The target is a TraR/DksA family transcriptional regulator from Colwelliaceae.

Target sequence: MIVSKLSESLLAKQQELSERLAAIEADLKQGRSANLADQSSERENDEVLDEIYQQTQMELHKIEQTLQMLQAEQYGICSLCGKAIEQGRLDVLTNVKTCIQCAKQEKA

Starting minibinder: MSERQRAMLAILKDERRFTVDMIRMVEEAEKANGGRSPEFKELRDSFFESLDEINELIEKVEAES

All structures and outcomes here are computed predictions, and none has been confirmed by experiment.

In the binder's p.Glu15Phe, p.Leu43Val mutant, predicted recognition of the target is far poorer than in the starting design, which is kept. The mutant cannot be placed reliably on the target. Originally, Glu15 in the first helix forms a salt bridge with target Arg20 and a hydrogen bond with Thr56, while Leu43 in the second helix rests against target Thr66 and Met69. Phenylalanine can make neither polar bond and valine has less reach, so either mutation could contribute.

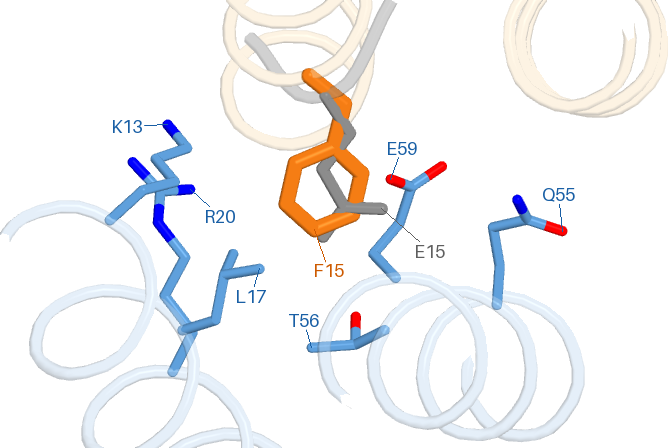
The binder's p.Glu15Phe near target Lys13, Arg20 and Thr56, with the old side chain gray, the new one orange and target residues blue. Each close-up shows one of several predicted models, with close polar atoms joined by dashes; the text goes by what most predictions agree on, which may be fewer bonds.

Carrying p.Ile11Gln, p.Asp14Gln, p.Phe18Trp and p.Glu53Ser, the binder is predicted to bind worse than the starting design, which again stays. Trp18 adds a hydrogen bond to target Ser9, Gln11 still lies against target Arg20, and Ser53 meets target Gln55. However, neutral Gln14 gives up the aspartate's salt bridges to target Lys13 and Arg20, and the binder's Glu15 loses target Thr56. These polar losses may outweigh the gains.

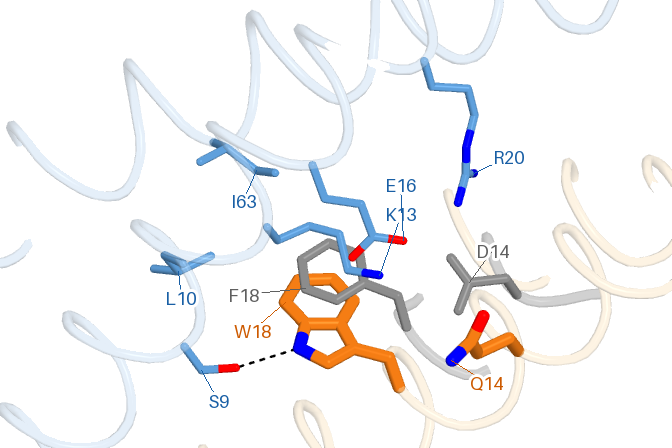
p.Phe18Trp and p.Asp14Gln with target Ser9, Leu10, Lys13 and Arg20.

The p.Ile11Trp, p.Glu15Asp, p.Phe18Trp, p.Arg44His mutant shows improved predicted binding and becomes the best design so far. The binder shifts, and its broad Trp11 ring covers target Ile24 as well as Arg20. Asp15 pairs with target Lys13 and Arg20, although the binder's Asp14 lets go of Arg20. Trp18 lies against target Leu10, Lys13 and Ile63 and hydrogen-bonds to Ser9, while position 44 stays clear of the interface. Aromatic surface around an acidic center plausibly suits this greasy, positively charged patch, but no single mutation can be credited.

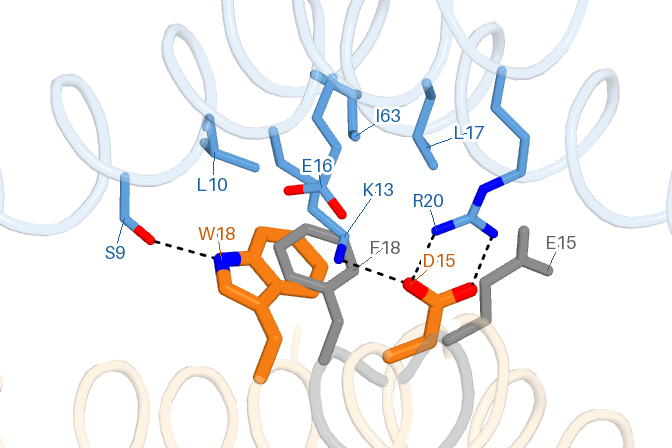
p.Glu15Asp and p.Phe18Trp with target Ser9, Leu10, Lys13, Arg20 and Ile63.

Taken together, p.Glu39Asp and p.Glu64Leu are a predicted gain for binding, and both join the best design so far. Near the binder's C terminus, Glu64 touched only target Val48, whereas Leu64 also reaches target Glu44 and Asn45. Removing a negative charge and adding hydrophobic surface beside this acidic stretch probably helps. The shorter Asp39 keeps its contact with target Met69 and remains near the like charge of Glu73.

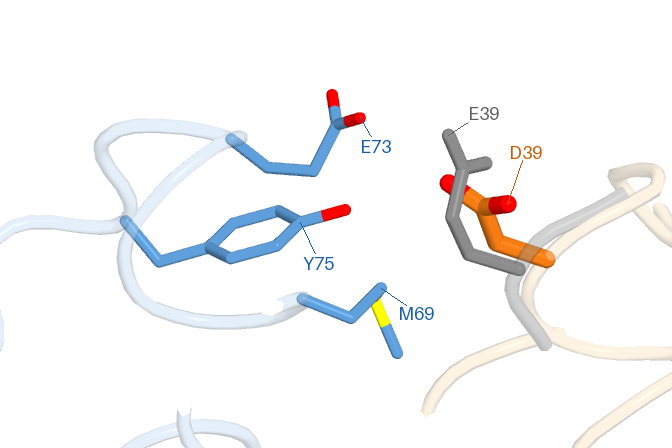
p.Glu39Asp with target Met69, Glu73 and Tyr75.

All told, the p.Trp11Leu, p.Asp15Met mutant is expected to bind much more weakly than the best design so far, and is discarded. Leu11 retains target Arg20 but misses Ile24. Met15 only grazes the target, forfeiting the salt bridges to its Lys13 and Arg20. As with phenylalanine earlier, removing the acid at position 15 is a likely cause, though the smaller residue 11 may share the blame.

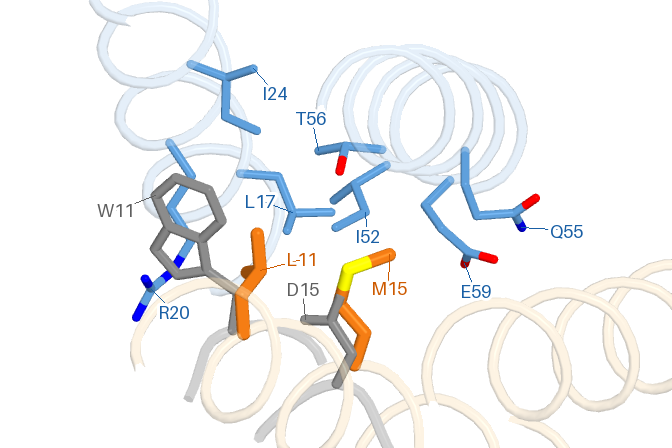
p.Trp11Leu and p.Asp15Met with target Leu17, Arg20, Ile24 and Thr56.

For the p.Gln5Ser, p.Glu28Tyr, p.Leu43Asn, p.Leu57Thr mutant, the computed verdict is an impaired binder, so the best design so far stands. Ser5 and Thr57 gain hydrogen bonds to target Asn45 and Gln55, respectively, and Tyr28 stays against target Ile2. But Thr57 no longer reaches target Glu51, Asn43 trades target Thr66 for Met69, and the binder's Leu12 leaves target Ile52. The new polar bonds seem a poor exchange for leucine packing.

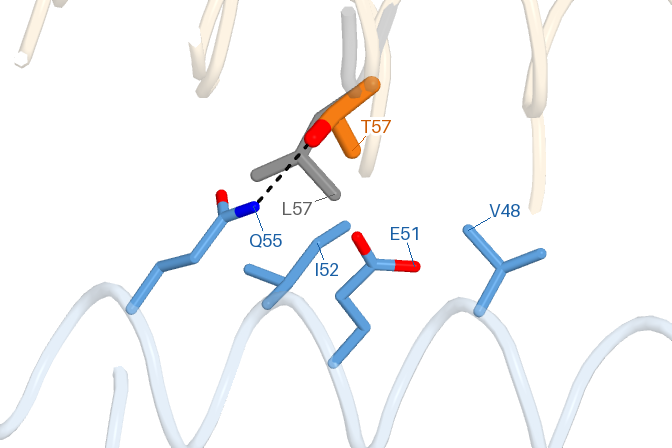
p.Leu57Thr with target Val48, Glu51, Ile52 and Gln55.

In the p.Ala29Ser, p.Glu49Lys, p.Glu53Arg, p.Lys60Leu mutant, predicted recognition about equals that of the best design so far, which is retained. Lys49 loses the salt bridge to target Lys62, and Ser29 leaves target Ile2. Leu60 keeps target Val48 but cannot pair with Glu51, which the binder's Arg53 takes up instead. Gains and losses may cancel, or these contacts may matter little.

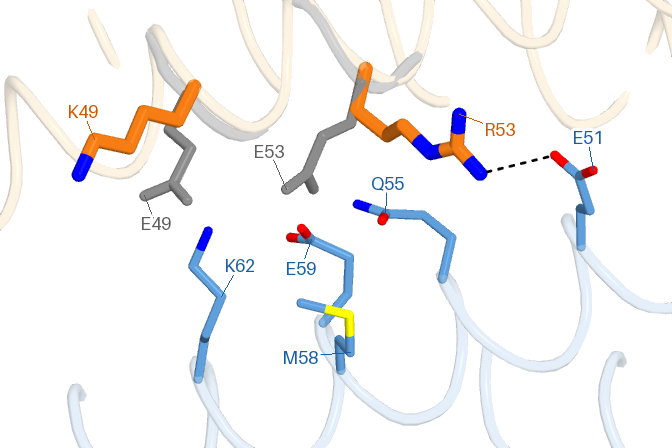
p.Glu53Arg and p.Glu49Lys with target Glu51, Gln55, Glu59 and Lys62.

Carrying p.Leu12Phe and p.Glu28Val, the binder is modelled as binding worse than the best design so far, and neither mutation is kept. Phe12 and Val28 retain their partners, target Ile52 and Ile2, respectively. Elsewhere, the binder's Leu57 loses target Ile52, and its Arg4 and Glu49 lose salt bridges to target Asp46 and Lys62. The bulkier ring at position 12 may unsettle the fit.

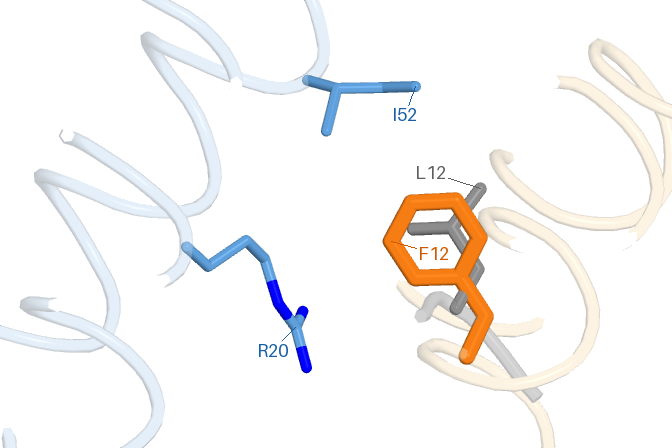
p.Leu12Phe with target Arg20 and Ile52.

The p.Leu43Ile, p.Leu64Tyr mutant shows reduced predicted binding relative to the best design so far and is dropped. Ile43 adds target Met69 to its contact with Thr66. Tyr64, however, holds only target Val48, giving up Glu44 and Asn45, and the binder's Lys60 slips off Val48. Leucine appears to fit this end of the interface better than a large ring.

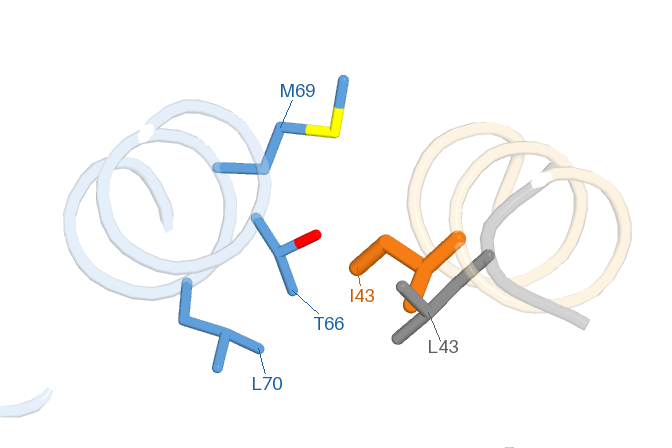
p.Leu43Ile with target Thr66, Met69 and Leu70.

As a set, p.Leu12Lys, p.Asp14Glu, p.Phe47Gln and p.Lys60Arg are a predicted loss for binding, leaving the best design so far in place. Lys12 gains a hydrogen bond to target Gln55 but brings positive charge near target Arg20. Glu14 loses the salt bridge to target Lys13 while staying near acidic Glu16. Both changes look electrostatically unfavorable. Gln47 sheds only a faint contact with target Leu10, and Arg60 preserves the pairing with target Glu51.

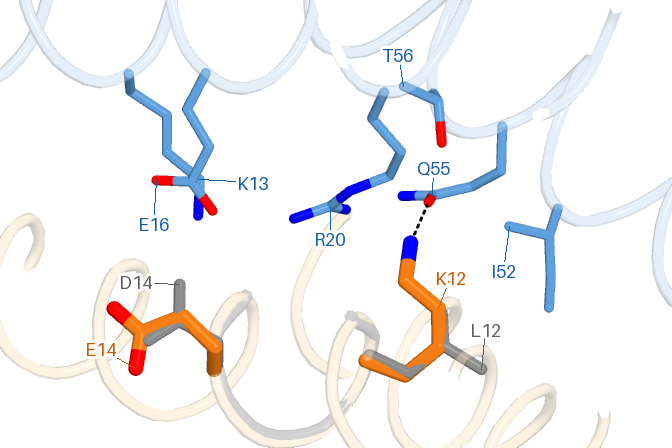
p.Leu12Lys and p.Asp14Glu with target Lys13, Glu16, Arg20, Ile52 and Gln55.

All told, the p.Val20Ile, p.Asp39Asn mutant is expected to bind much like the best design so far, and is not adopted. The binder's residue 20 has no lasting target contact in either form. Asn39 replaces a like-charge approach to target Glu73 with a hydrogen bond. That looks favorable, so the contacts do not explain the flat result.

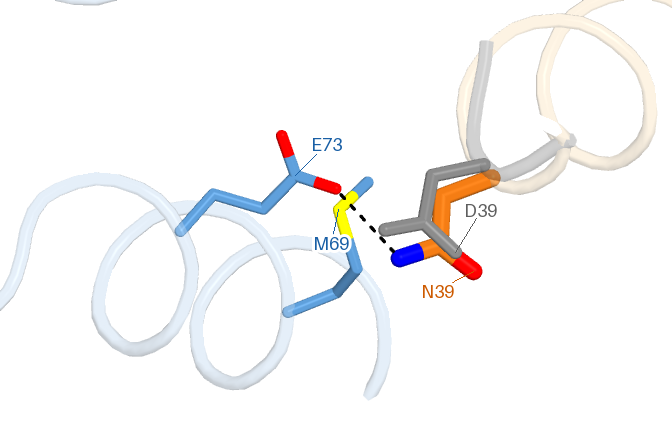
p.Asp39Asn with target Met69 and Glu73.

For the p.Gln5Ala, p.Trp18His, p.Val20Ile, p.Ser50Gln mutant, the computed verdict is a weaker binder than the best design so far, which stays. His18 keeps the hydrogen bond to target Ser9 but loses Leu10. Gln50 still hydrogen-bonds to target Lys62, though no longer to Glu59, and the binder's Glu49 loses its salt bridge to that lysine. Ala5 only brushes target Asn45, as glutamine did, and Ile20 stays clear. No one loss stands out as the cause.

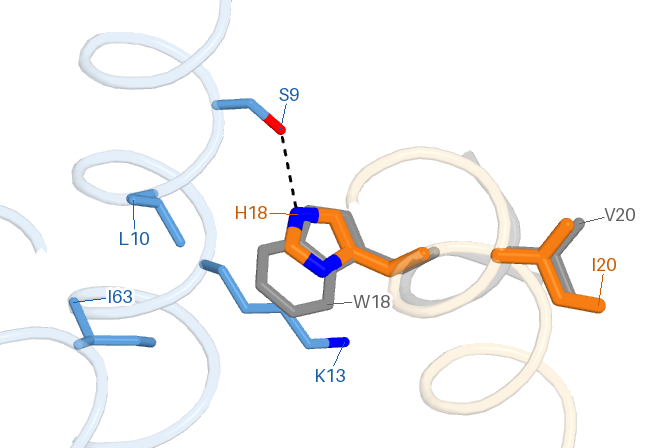
p.Trp18His and p.Val20Ile, with target Ser9, Leu10, Lys13 and Ile63.

In the p.Asp15Glu, p.Phe40Leu, p.Leu43Met, p.Glu49Phe mutant, predicted recognition is level with the best design so far, which is unchanged. Glu15 preserves the salt bridges to target Lys13 and Arg20, suggesting that charge matters more than length here. Flexible Met43 adds target Leu6 and Met69, while Leu40 makes no lasting contact. Phe49 gives up the salt bridge to target Lys62, which again seems dispensable.

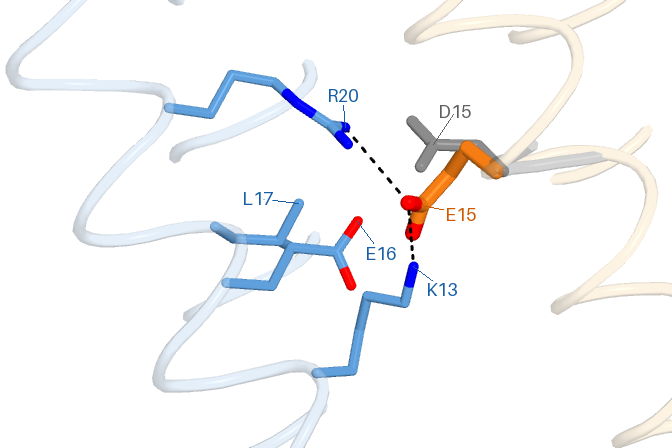
p.Asp15Glu with target Lys13, Glu16, Leu17 and Arg20.

Carrying p.Ala7Thr, p.Trp18His, p.Met25Leu and p.Ser50Gln, the binder is predicted to bind like the best design so far and does not replace it. His18 again keeps target Ser9 and loses Leu10. Gln50 loses the hydrogen bonds to target Glu59 and Lys62, Leu25 leaves target Ile2, and Thr7 stays off the interface. Since His18 and Gln50 are tolerated here, their earlier setback may reflect the accompanying p.Gln5Ala, although its contacts offer no reason.

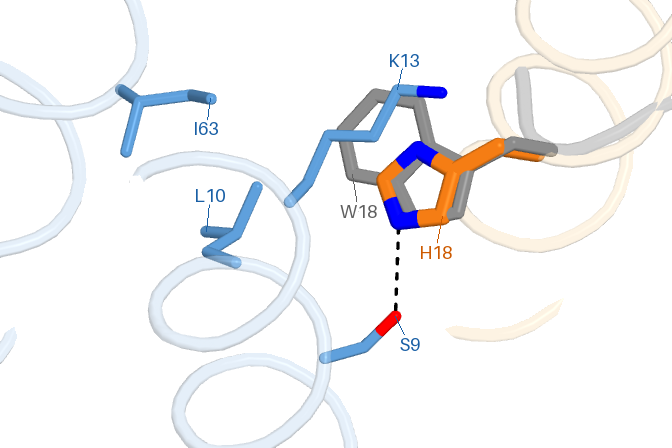
p.Trp18His with target Ser9, Leu10, Lys13 and Ile63.

The p.Leu12Val, p.Ala29Ile, p.Leu43Ile, p.Glu49Tyr mutant shows essentially unchanged predicted binding, so the best design so far stands. Val12 keeps target Ile52, Ile29 extends from target Ile2 to Val3, and Ile43 adds target Met69. Tyr49 merely skims target Lys62. The tolerance of Ile43 here points toward Tyr64 as the liability when those two were combined.

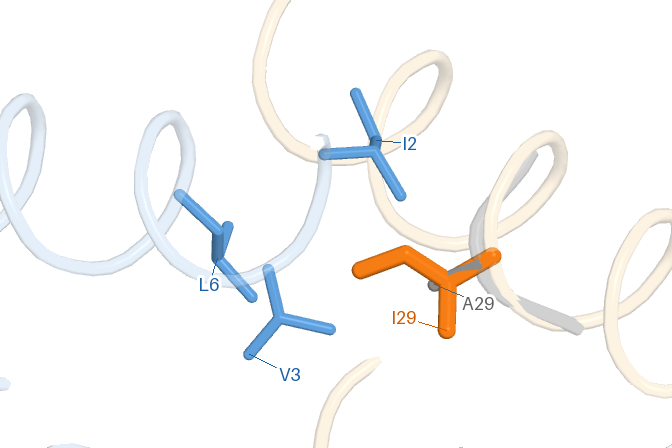
p.Ala29Ile with target Ile2, Val3 and Leu6.

Together, p.Arg4Glu, p.Phe40Leu, p.Leu43Ile and p.Ser46Glu are a predicted loss for binding against the best design so far, and are set aside. Arg4 formed salt bridges with target Asp27 and Asp46, and Glu4 now faces them with a like charge. This reversal is the likeliest cause, since Leu40 and Ile43 have appeared in neutral mutants and Glu46 hardly reaches target Lys62 and Thr66.

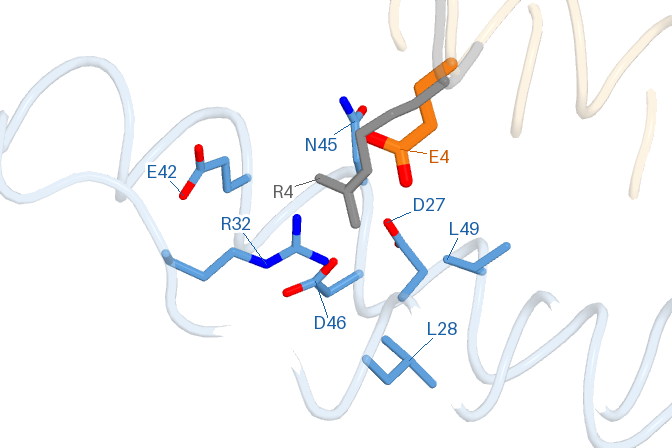
p.Arg4Glu with target Asp27, Arg32 and Asp46.

All told, the p.Asp15Trp, p.Trp18Thr, p.Leu43Asn, p.Leu57Trp mutant is expected to bind far more weakly than the best design so far, and is discarded. No dependable bound arrangement emerges, so its contacts are unknown. It removes the acid that paired with target Lys13 and Arg20, the ring over target Leu10, and the leucines against target Thr66 and Ile52. Any of these could matter.

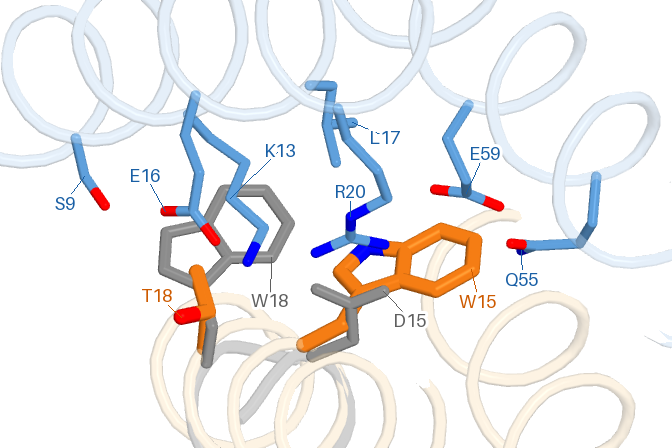
p.Asp15Trp and p.Trp18Thr laid onto the earlier design's pose, with target Ser9, Lys13, Leu17 and Arg20.

For the p.Leu43Phe, p.Phe47Met mutant, the computed verdict is a binder about equivalent to the best design so far, which is kept. Phe43 holds target Thr66 and adds Leu10, while Met47 only skims target Glu59 and Lys62. The binder's Pro38 takes over from its Asp39 against target Met69. This region seems able to accommodate a larger hydrophobic residue without benefiting from it.

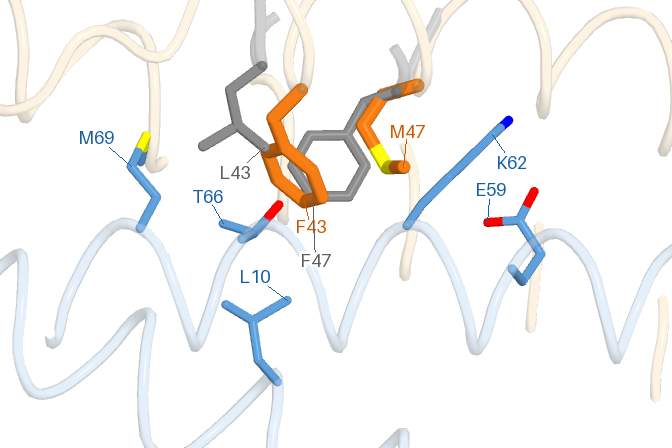
p.Leu43Phe and p.Phe47Met with target Leu10, Glu59, Lys62 and Thr66.

In the p.Trp11Tyr, p.Glu53Lys mutant, predicted recognition matches the best design so far, and neither mutation is carried forward. Tyr11 covers target Arg20 and Ile24 as tryptophan does, suggesting that either ring serves. Lys53 stays against target Gln55 and removes the like-charge approach to Glu59, with no evident gain.

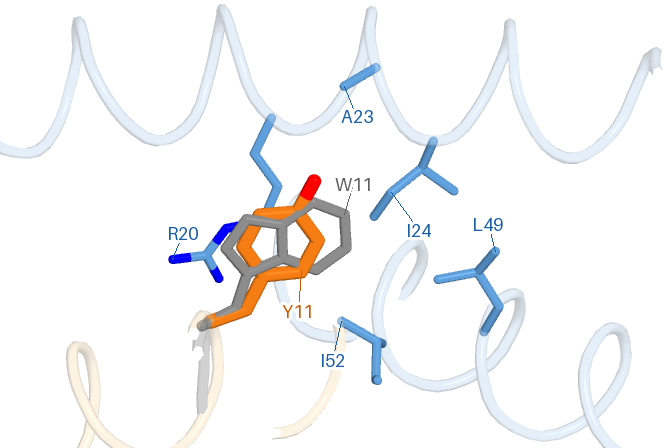
p.Trp11Tyr with target Arg20, Ala23 and Ile24.

The best design overall combines p.Ile11Trp, p.Glu15Asp, p.Phe18Trp, p.Glu39Asp, p.Arg44His and p.Glu64Leu. It is predicted to bind far better than the starting design, with a confidently modelled interface.

Final sequence: MSERQRAMLAWLKDDRRWTVDMIRMVEEAEKANGGRSPDFKELHDSFFESLDEINELIEKVEALS

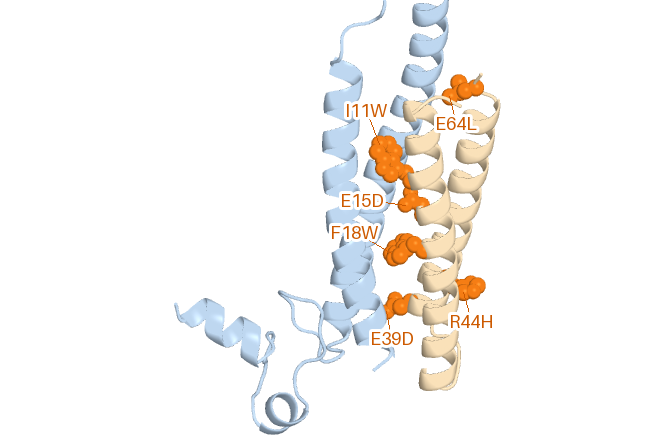
The final complex, with the target pale blue, the binder pale orange and side chains that differ from the start as orange spheres.

Although every mutant combines mutations, the predictions consistently favor complementary charge along the binder's first helix. They favor aspartate or glutamate at position 15 for target Lys13 and Arg20, aspartate at 14 for target Lys13, and arginine at 4 for target Asp27 and Asp46. Around these, they favor tryptophan or tyrosine at 11 over target Arg20 and Ile24, and a hydrogen-bonding ring at 18 beside target Ser9, with tryptophan also covering Leu10.

For packing, the predictions favor leucine or valine at binder position 12 and leucine at 57 against target Ile52, leucine at 64 beside target Glu44, Asn45 and Val48, and a hydrophobic residue of at least leucine's size at 43 against target Thr66. Binder positions 29, 40, 49 and 53 appear tolerant. The changes to avoid, all seen only in mutants with poorer predicted binding, are a hydrophobic residue at 15, an acid at 4, phenylalanine or lysine at 12, valine or asparagine at 43, and tyrosine at 64, along with the tested replacements for the binder's Gln5, Asp14, Glu28 and Leu57.